Engineer: The target is an AMP-binding enzyme C-terminal domain-containing protein from a Hydrogenedentes bacterium: MSYKVIEETLLKHPDVVEVCAIAVPKPSKEREAKAFVVLREGRKATAEELKEFLCSQVNGLSEKVEVQVIDELPKSSTGAVLRRELVKLC

The starting antibody Fv, numbered sequentially along each chain, is: VH: EVHLVESGGGLVQPGRSLRLSCAASGFTFSKYYMHWVRQAPGKGLEWVSDIHYDGGYIGYADSVKGRFTVSRDNAKNSLYLQMNSLRGEDTAIYYCAKDIPETEEQVVYAMDVWGQGTTVTVSS VL: DIQMTQSPILLSASVGDRVTITCRASQSVKIFVNWYQQRTNGSPRLLIYAASRLQSGVPSRFSGSGSGTDFTLTINSLQPDDEADYYCQQDFSPHKWTFGAGTRLEIK

Modelled complex:
């Protein structure tokens, strides 16, 4: 699973401002990774639309990736994304 | 080889302060979450505090919140625990522990290397 | 806070036995449970993390299972060096990680 490719691809979507992709704790064939997406203010792309976008850009990867839109990524006081807090939402 | 060495324990009176140190070696200290865990005589393990590798995300057990301060100095490969307003129930062996590596595929907390501990006794 | 209840508190077994220690969380912790071993006068040692993942350097006779609220640590073919206290610990609640009270394993 190429988490960097997932993130870079979703960042190409015009509504997307931040992405963080991680492995799900208990993977299956349909669910190996989860991408958490923050939208630009006022934008309304849905998780389903973003998954379709990922499918259109990268063959064979998107079927194993769940997408969730969230208001903000959890961060340390220095701005580092707290992946271990995100995994709790899987 | 990964090593963690705690120091600064001792016998103190209630209401006093101590500062514990943990010297780390054998790994890139600045890439790892660190923990303090304590164990009262004859009792089980109690988590005390943790700190993100950049120092910007810190947790405390309710029993120590407001009295204890965890900090780290990544340039010195050192973790600290400032313990103020000590009470008898703070009497314990204090362990420094390193968390497991964080990757996109491994985003859980687990304390994989522990020091030998330093003993704090709070007695009137 | 999430309470972790271990059973049994004391376990006595013979070399070669298969033993099971259980841990129950007061609410779902998904798979976020770790297991530690502590020998007499020793520091804790990580055995299992994320409910079932074996830590590097830990013998394969140790295994973990469970999700949600019910978790087990299993030791197959008990060895003399396995005499120790065993602790489960949840890492699901941010900054409120809690340990079970421990299980003492004694070798007959």
């Amino acid at each position: 699973m190429s988490y960097k490719v997932i993130e870079e691809t979703l960042l190409k979507h015009p509504d997307v401002v931040e992405v963080c992709a991680i492995a799900v704790p208990k993977p299956s064939k349909e669910r190996e990774a989860k991408a958490f997406v923050v939208l630009r203010e006022g934008r309304k792309a849905t998780a389903e639309e973003l998954k379709e976008f990922l499918c259109s850009q990268v063959n064979g990867l998107s079927e194993k990736v769940e997408v969730q839109v969230i208001d903000e990524l959890p961060k340390s006081s220095t701005g580092a994304v707290l992946r271990r807090e995100l995994v709790k939402l899987c | 080889e990964v090593h963690l060495v705690e120091s600064g324990g001792g016998l103190v009176q209630p209401g006093r302060s101590l500062r514990l140190s943990c010297a780390a070696s054998g790994f890139t200290f600045s890439k790892y979450y660190m923990h303090w865990v304590r164990q009262a005589p004859g009792k089980g393990l109690e988590w005390v505090s943790d700190i993100h590798y950049d120092g910007g995300y810190i947790g405390y057990a309710d029993s120590v919140k407001g009295r204890f301060t965890v900090s780290r100095d990544n340039a010195k490969n050192s973790l600290y625990l400032q313990m103020n307003s000590l009470r008898g129930e703070d009497t314990a062996i204090y362990y420094c522990a390193k968390d497991i590596p964080e990757t996109e595929e491994q985003v859980v907390y687990a304390m994989d290397v522990w020091g030998q501990g330093t003993t704090v006794t709070v007695s009137s | 806070d999430i309470q972790m209840t271990q059973s049994p508190i004391l376990l006595s077994a013979s070399v070669g036995d298969r033993v099971t220690i259980t841990c129950r969380a007061s609410q779902s912790v998904k798979i976020f449970v770790n297991w530690y071993q502590q020998r007499t006068n020793g520091s804790p040692r990580l055995l299992i993390y994320a409910a079932s993942r074996l830590q590097s350097g830990v013998p394969s006779r140790f295994s973990g299972s469970g999700s949600g609220t019910d978790f087990t640590l299993t030791i197959n073919s008990l060895q003399p060096d396995d005499e120790a206290d065993y602790y489960c610990q949840q890492d699901f609640s941010p900054h409120k990680w809690t340990f079970g009270a421990g299980t003492r394993l004694e070798i007959k």

Analyst: All structures and outcomes here come from computation, not from experiment.

Engineer: For the first round, what is the expected outcome of VH D54Y+E102M relative to the start?

Analyst: Binding is likely much impaired. VH D54 hydrogen-bonds to target S76 and T78, and VH E102 forms a salt bridge with target R84. The swaps remove both carboxylates, and the variant has no reliable modelled placement. The start remains the working design.

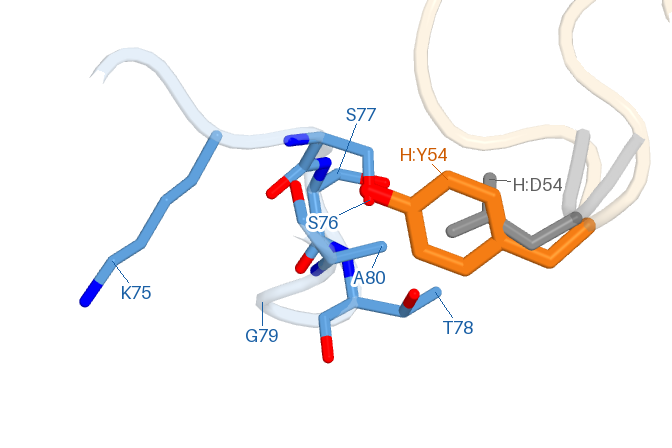
VH D54Y laid onto the earlier pose, with the old side chain gray, the new one orange and target residues, including S76 and T78, blue. In every panel, a dashed line is a polar contact in that particular model; some don't hold up in repeat predictions, and the text doesn't count them.

Engineer: Is the VH H52N+D54G plus VL K30Y variant worse at binding than the working design?

Analyst: Yes, it is predicted to be far worse. Originally, VH H52 rests against target L82, VH D54 bonds to the target's S76 and T78, and VL K30 bonds to the backbone of target K88. No dependable complex emerges, and the three effects can't be separated.

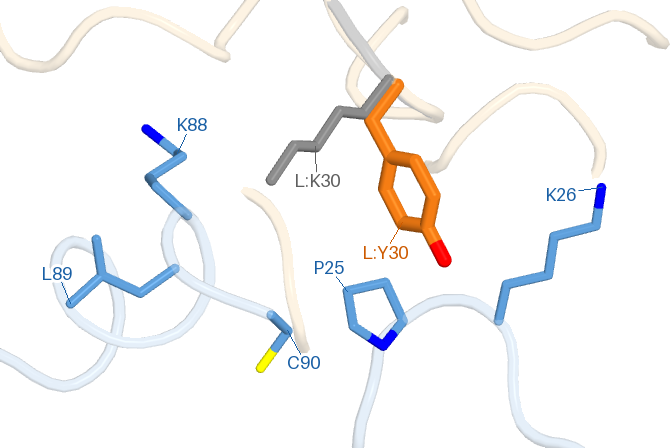
VL K30Y overlaid on the earlier pose, near target P25, K26 and K88.

Engineer: Is the antibody a worse binder after VH D99K?

Analyst: Yes, its computed binding is far worse. VH D99, in CDR-H3, makes a salt bridge with target R84. The lysine's position is uncertain, but reversing the charge probably turns attraction into repulsion.

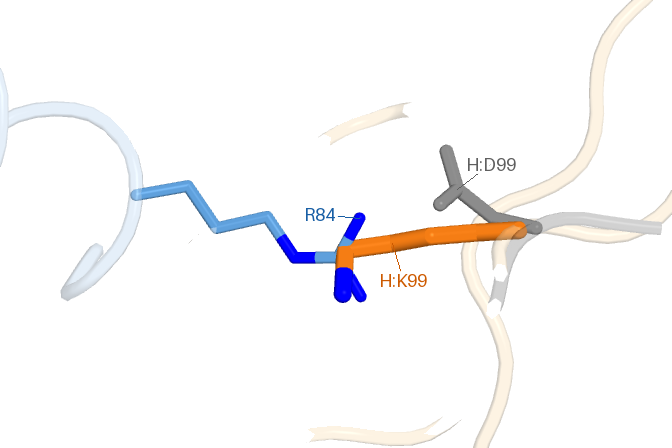
VH D99K overlaid on the earlier pose, beside target R84.

Engineer: Where does VH D54Y alone land relative to the working design?

Analyst: Far below it in the predictions, with no trustworthy binding geometry, so this swap is damaging even with VH E102 intact. A small carboxylate suits the hydroxyl-bearing target loop at S76 and T78, whereas tyrosine is presumably too bulky to make the same hydrogen bonds.

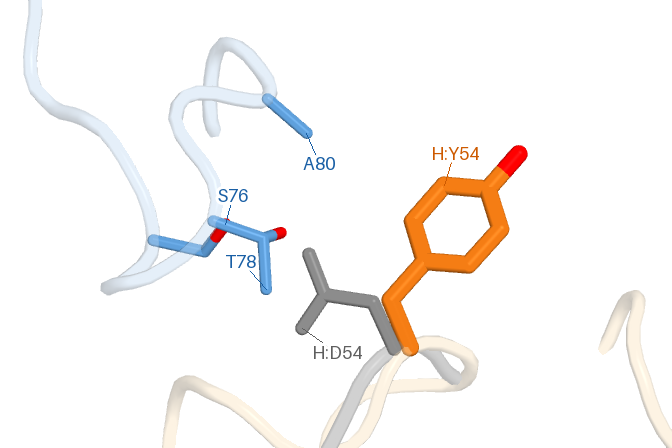
VH D54Y with target S76, T78 and A80.

Engineer: If VL F32R went in, would the complex be more or less stable?

Analyst: Much less stable, as modelled. The VL F32 ring in CDR-L1 lies against target V87 and K88. The variant can't be placed reliably, but arginine plausibly gives up that nonpolar contact while bringing positive charge toward a lysine.

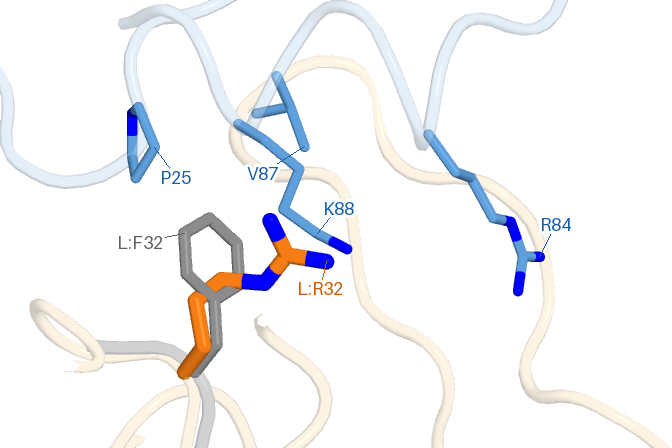
VL F32R overlaid on the earlier pose, near target V87 and K88.

Engineer: What should we expect from VL P94K?

Analyst: Likely improved binding, and it becomes the working design. The CDR-L3 proline sits against target E85, while the lysine only grazes target E85 and K88. Elsewhere, VL R53 gains a hydrogen bond to the target P25 backbone, and VH V107 loses contact with target R84. Positive charge near target E85 may help, though no salt bridge appears.

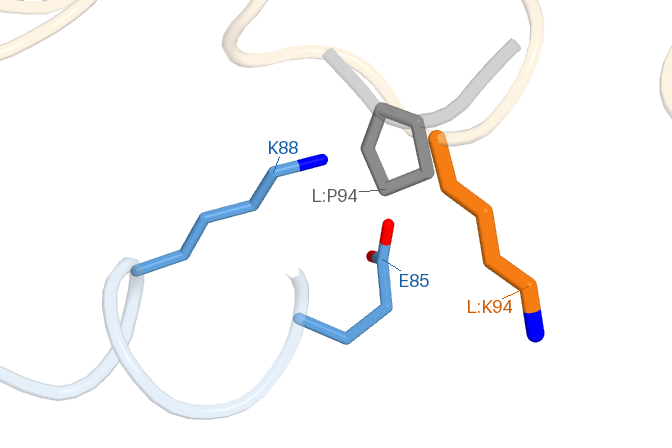
VL P94K with target E85 and K88.

Engineer: Does VH Y33I+E104A plus VL K30F bind worse than that design?

Analyst: Yes, far worse by prediction, without a credible arrangement on the target. In the working design, VH Y33 leans on target R84, VH E104 on target Y3, and VL K30 bonds to the target K88 backbone. All three become nonpolar, and any could be responsible.

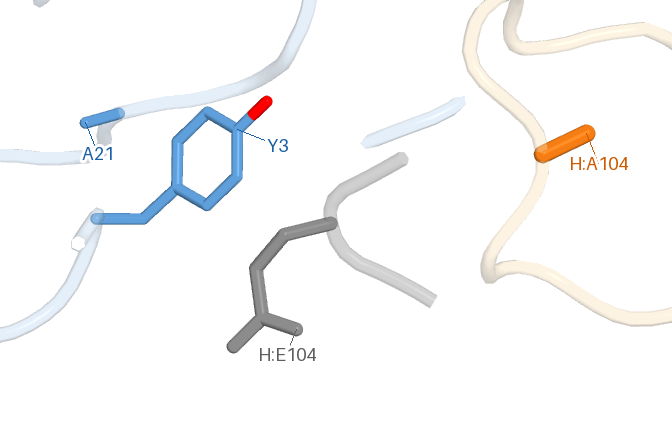
VH E104A overlaid on the earlier pose, near target Y3 and A21.

Engineer: Is it a worse binder after VH D54L+G56H plus VL K30Q?

Analyst: Yes, it is expected to bind far worse, and its placement is unresolved. Leucine can't reproduce the side-chain hydrogen bonds of VH D54. VH G56 pairs backbone to backbone with target S77, a close approach that histidine may obstruct. The share owed to VL K30Q is unknown.

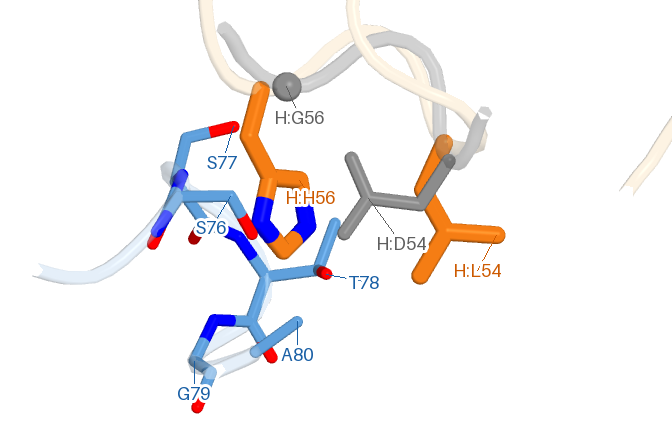
VH D54L+G56H overlaid on the earlier pose, beside target S76, S77 and T78.

Engineer: Where does VL K30N land?

Analyst: On par in predicted binding, so the working design keeps lysine. Asparagine loses the bond to the target K88 backbone and only brushes target P25 and K26. VL F32 trades target K88 for P25, and VL R53 loses its bond to target P25. The lysine's hydrogen bond seems dispensable.

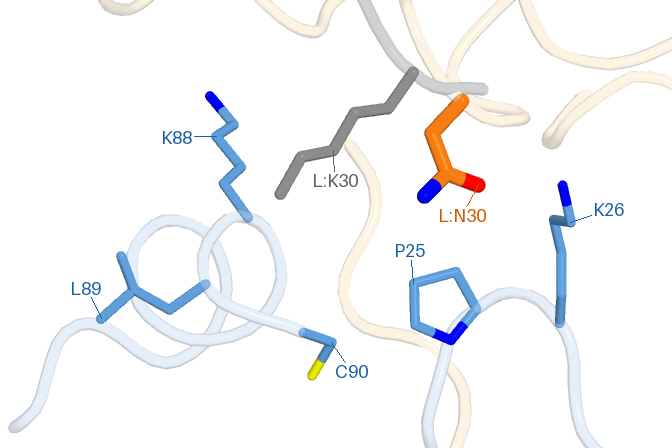
VL K30N with target P25, K26 and K88.

Engineer: With VH V107L+V108Y, would the complex be more or less stable?

Analyst: More stable in the model, and both CDR-H3 swaps carry forward. VH L107 keeps valine's contacts with target I22, R83 and V87 and adds R84. VH Y108 retains the backbone bond to target R84 and reaches target P25, where VL I31 loses its packing. VH E105 gains a hydrogen bond to target Y3 and contact with A23, and VH Y109 meets target K88. The larger side chains probably fill the surface better, though neither is tested alone.

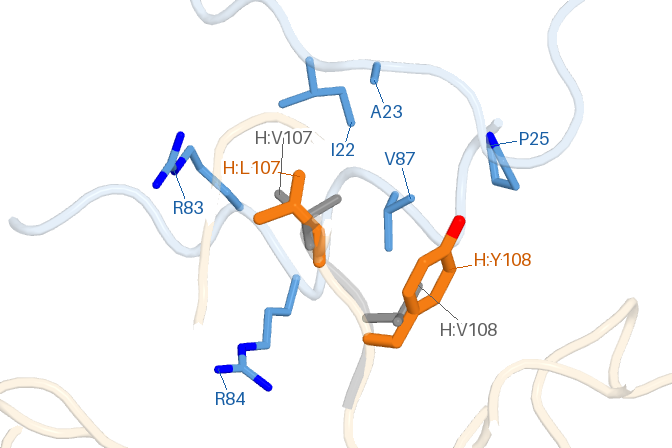
VH V107L+V108Y with target I22, P25, R83, R84 and V87.

Engineer: Give the expected outcome of VH H52F+E105Y+Y108F.

Analyst: Likely impaired, so it is set aside. VH F52 adds target S76 and A80 to its L82 contact, and VH F108 keeps tyrosine's contacts. However, VH Y105 only skims target Y3 and A23, losing the hydrogen bond to Y3, and VH E104 loses its backbone pairing with target A23. That loosening may outweigh the added packing.

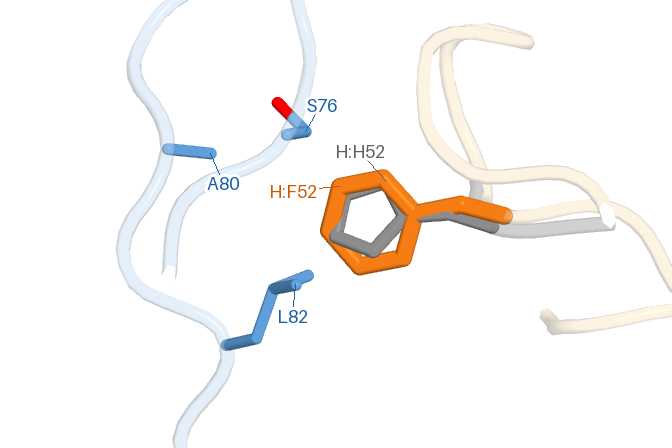
VH H52F with target S76, A80 and L82.

Engineer: Is VH E104R+Y109P plus VL D91T worse at binding than the working design?

Analyst: No, it is predicted to be better, and all three swaps stay. VH R104 keeps the contact with target Y3 and the backbone pairing with A23. It adds a salt bridge to target E7, a bond to the A21 backbone and packing against R83, despite their like charges.

VH P109 still touches target R84 but gives up E85 and K88, while VL T91 loses a backbone bond to target K88. Neighbors appear to compensate: VH Y57 bonds to target E85, and the VL S93 backbone to target K88. VH Y108 gains target V87 but loses its bond to R84, and VH E102 packs less against that arginine. The new VH R104 contacts are a plausible reason for the gain, but this round doesn't isolate them.

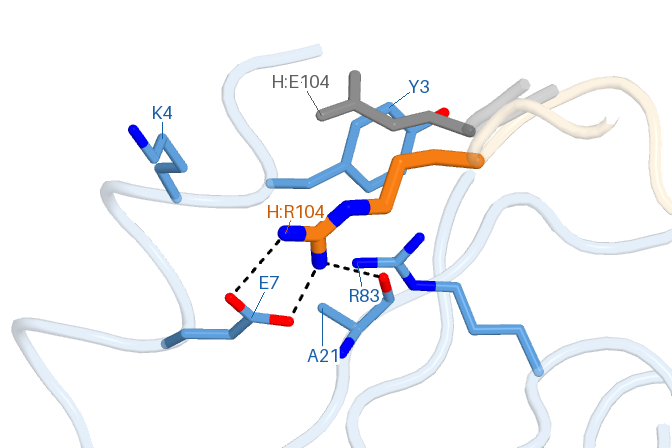
VH E104R with target Y3, E7, A21 and R83.

Engineer: Is it a worse binder after VH R104K plus VL I31V?

Analyst: Yes, modelled binding is worse. Lysine preserves the salt bridge to target E7 but loses the bond to the A21 backbone. The VH E105 bond to target Y3 and the VH Y108 contact with target V87 also go. VL position 31 hardly reaches the target either way, which suggests, without proving, that arginine's branched hydrogen-bonding group offers more than charge.

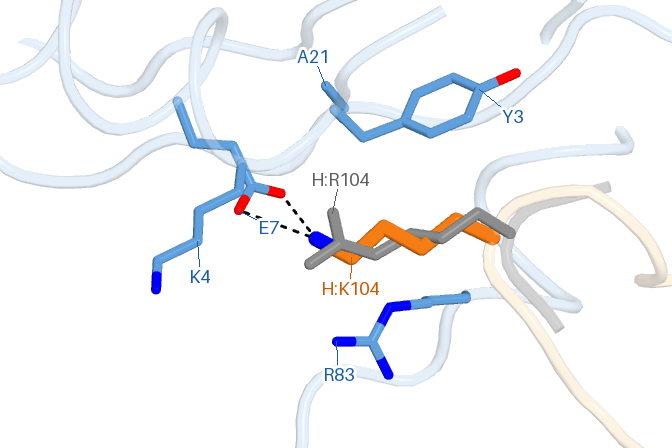
VH R104K with target Y3, E7, A21 and R83.

Engineer: Where does VH Y33F fall against the working design?

Analyst: About level in the predictions, so tyrosine stays. Either CDR-H1 ring lies against target R84, although VH H52 loses its contact with target L82 in the variant. The hydroxyl apparently adds little.

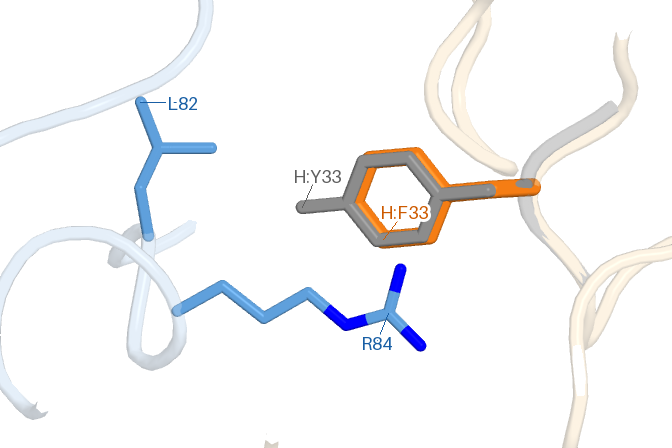
VH Y33F with target L82 and R84.

Engineer: Would VL K94R make the complex more or less stable?

Analyst: About equally stable, as computed, and lysine is retained. Both side chains make only glancing contact with target E85 and K88, consistent with a loose electrostatic role. The VL S93 backbone bond to target K88 disappears at no evident cost.

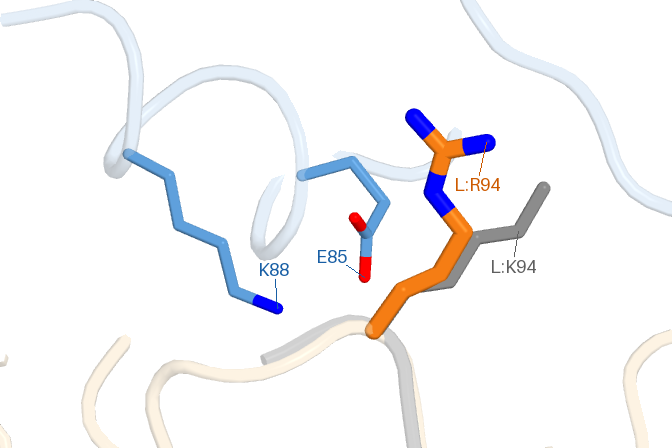
VL K94R with target E85 and K88.

Engineer: What is the expected outcome of VH G56D+E105K?

Analyst: Binding is likely severely impaired, so neither swap is kept. VH G56 bonds through its backbone to target S77, and VH E105 bonds to target Y3 and rests against Y3 and A23. The variant has no convincing bound structure. Crowding where glycine was, or the charge reversal, could be the cause.

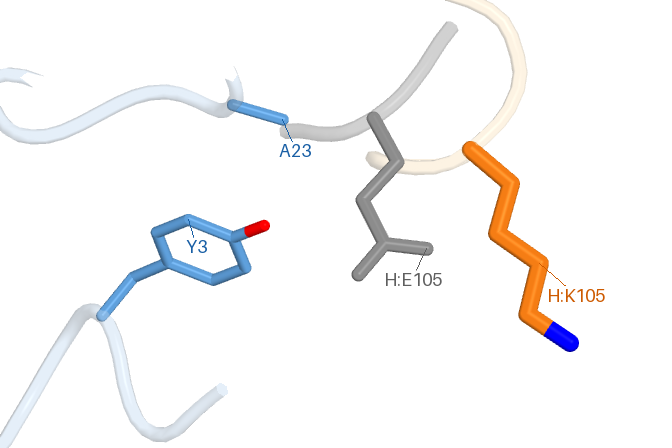
VH E105K overlaid on the earlier pose, near target Y3 and A23.

Engineer: Which design comes out best overall?

Analyst: The one carrying VH E104R+V107L+V108Y+Y109P and VL D91T+P94K. It is predicted to bind far better than the start, with a confidently modelled interface: VH: EVHLVESGGGLVQPGRSLRLSCAASGFTFSKYYMHWVRQAPGKGLEWVSDIHYDGGYIGYADSVKGRFTVSRDNAKNSLYLQMNSLRGEDTAIYYCAKDIPETREQLYPAMDVWGQGTTVTVSS VL: DIQMTQSPILLSASVGDRVTITCRASQSVKIFVNWYQQRTNGSPRLLIYAASRLQSGVPSRFSGSGSGTDFTLTINSLQPDDEADYYCQQTFSKHKWTFGAGTRLEIK

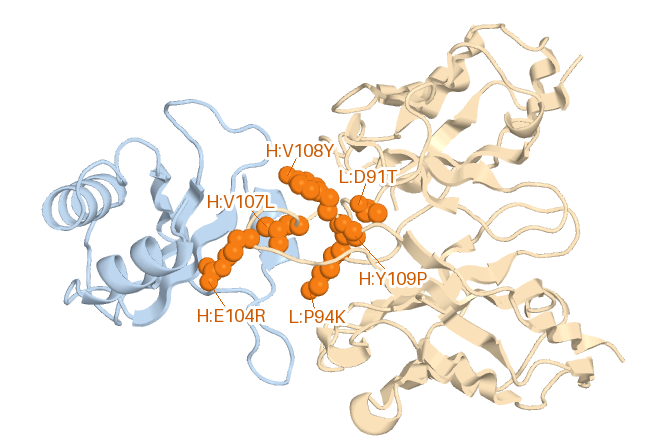
The whole final complex, with the target pale blue, the binder pale orange and side chains that differ from the start as orange spheres.

Engineer: What does this target want from a binder?

Analyst: The predictions favor surrounding target R84 with acids at VH 99 and 102 and a ring, tyrosine or phenylalanine, at VH 33. At the target's S76 to T78 loop, they favor aspartate at VH 54 and probably glycine at VH 56. Tyrosine at VH 57 meets target L82 and E85, while phenylalanines at VL 32 and 92 cover target K88.

Judging from combined swaps, they also favor leucine at VH 107 and tyrosine at VH 108 over target I22, P25 and V87, arginine at VH 104 toward target E7 and A21, and glutamate at VH 105 beside target Y3. Either lysine or arginine suits VL 94.

The clearest things to avoid are lysine at VH 99, tyrosine at VH 54 and arginine at VL 32, each of which alone sharply weakens predicted binding.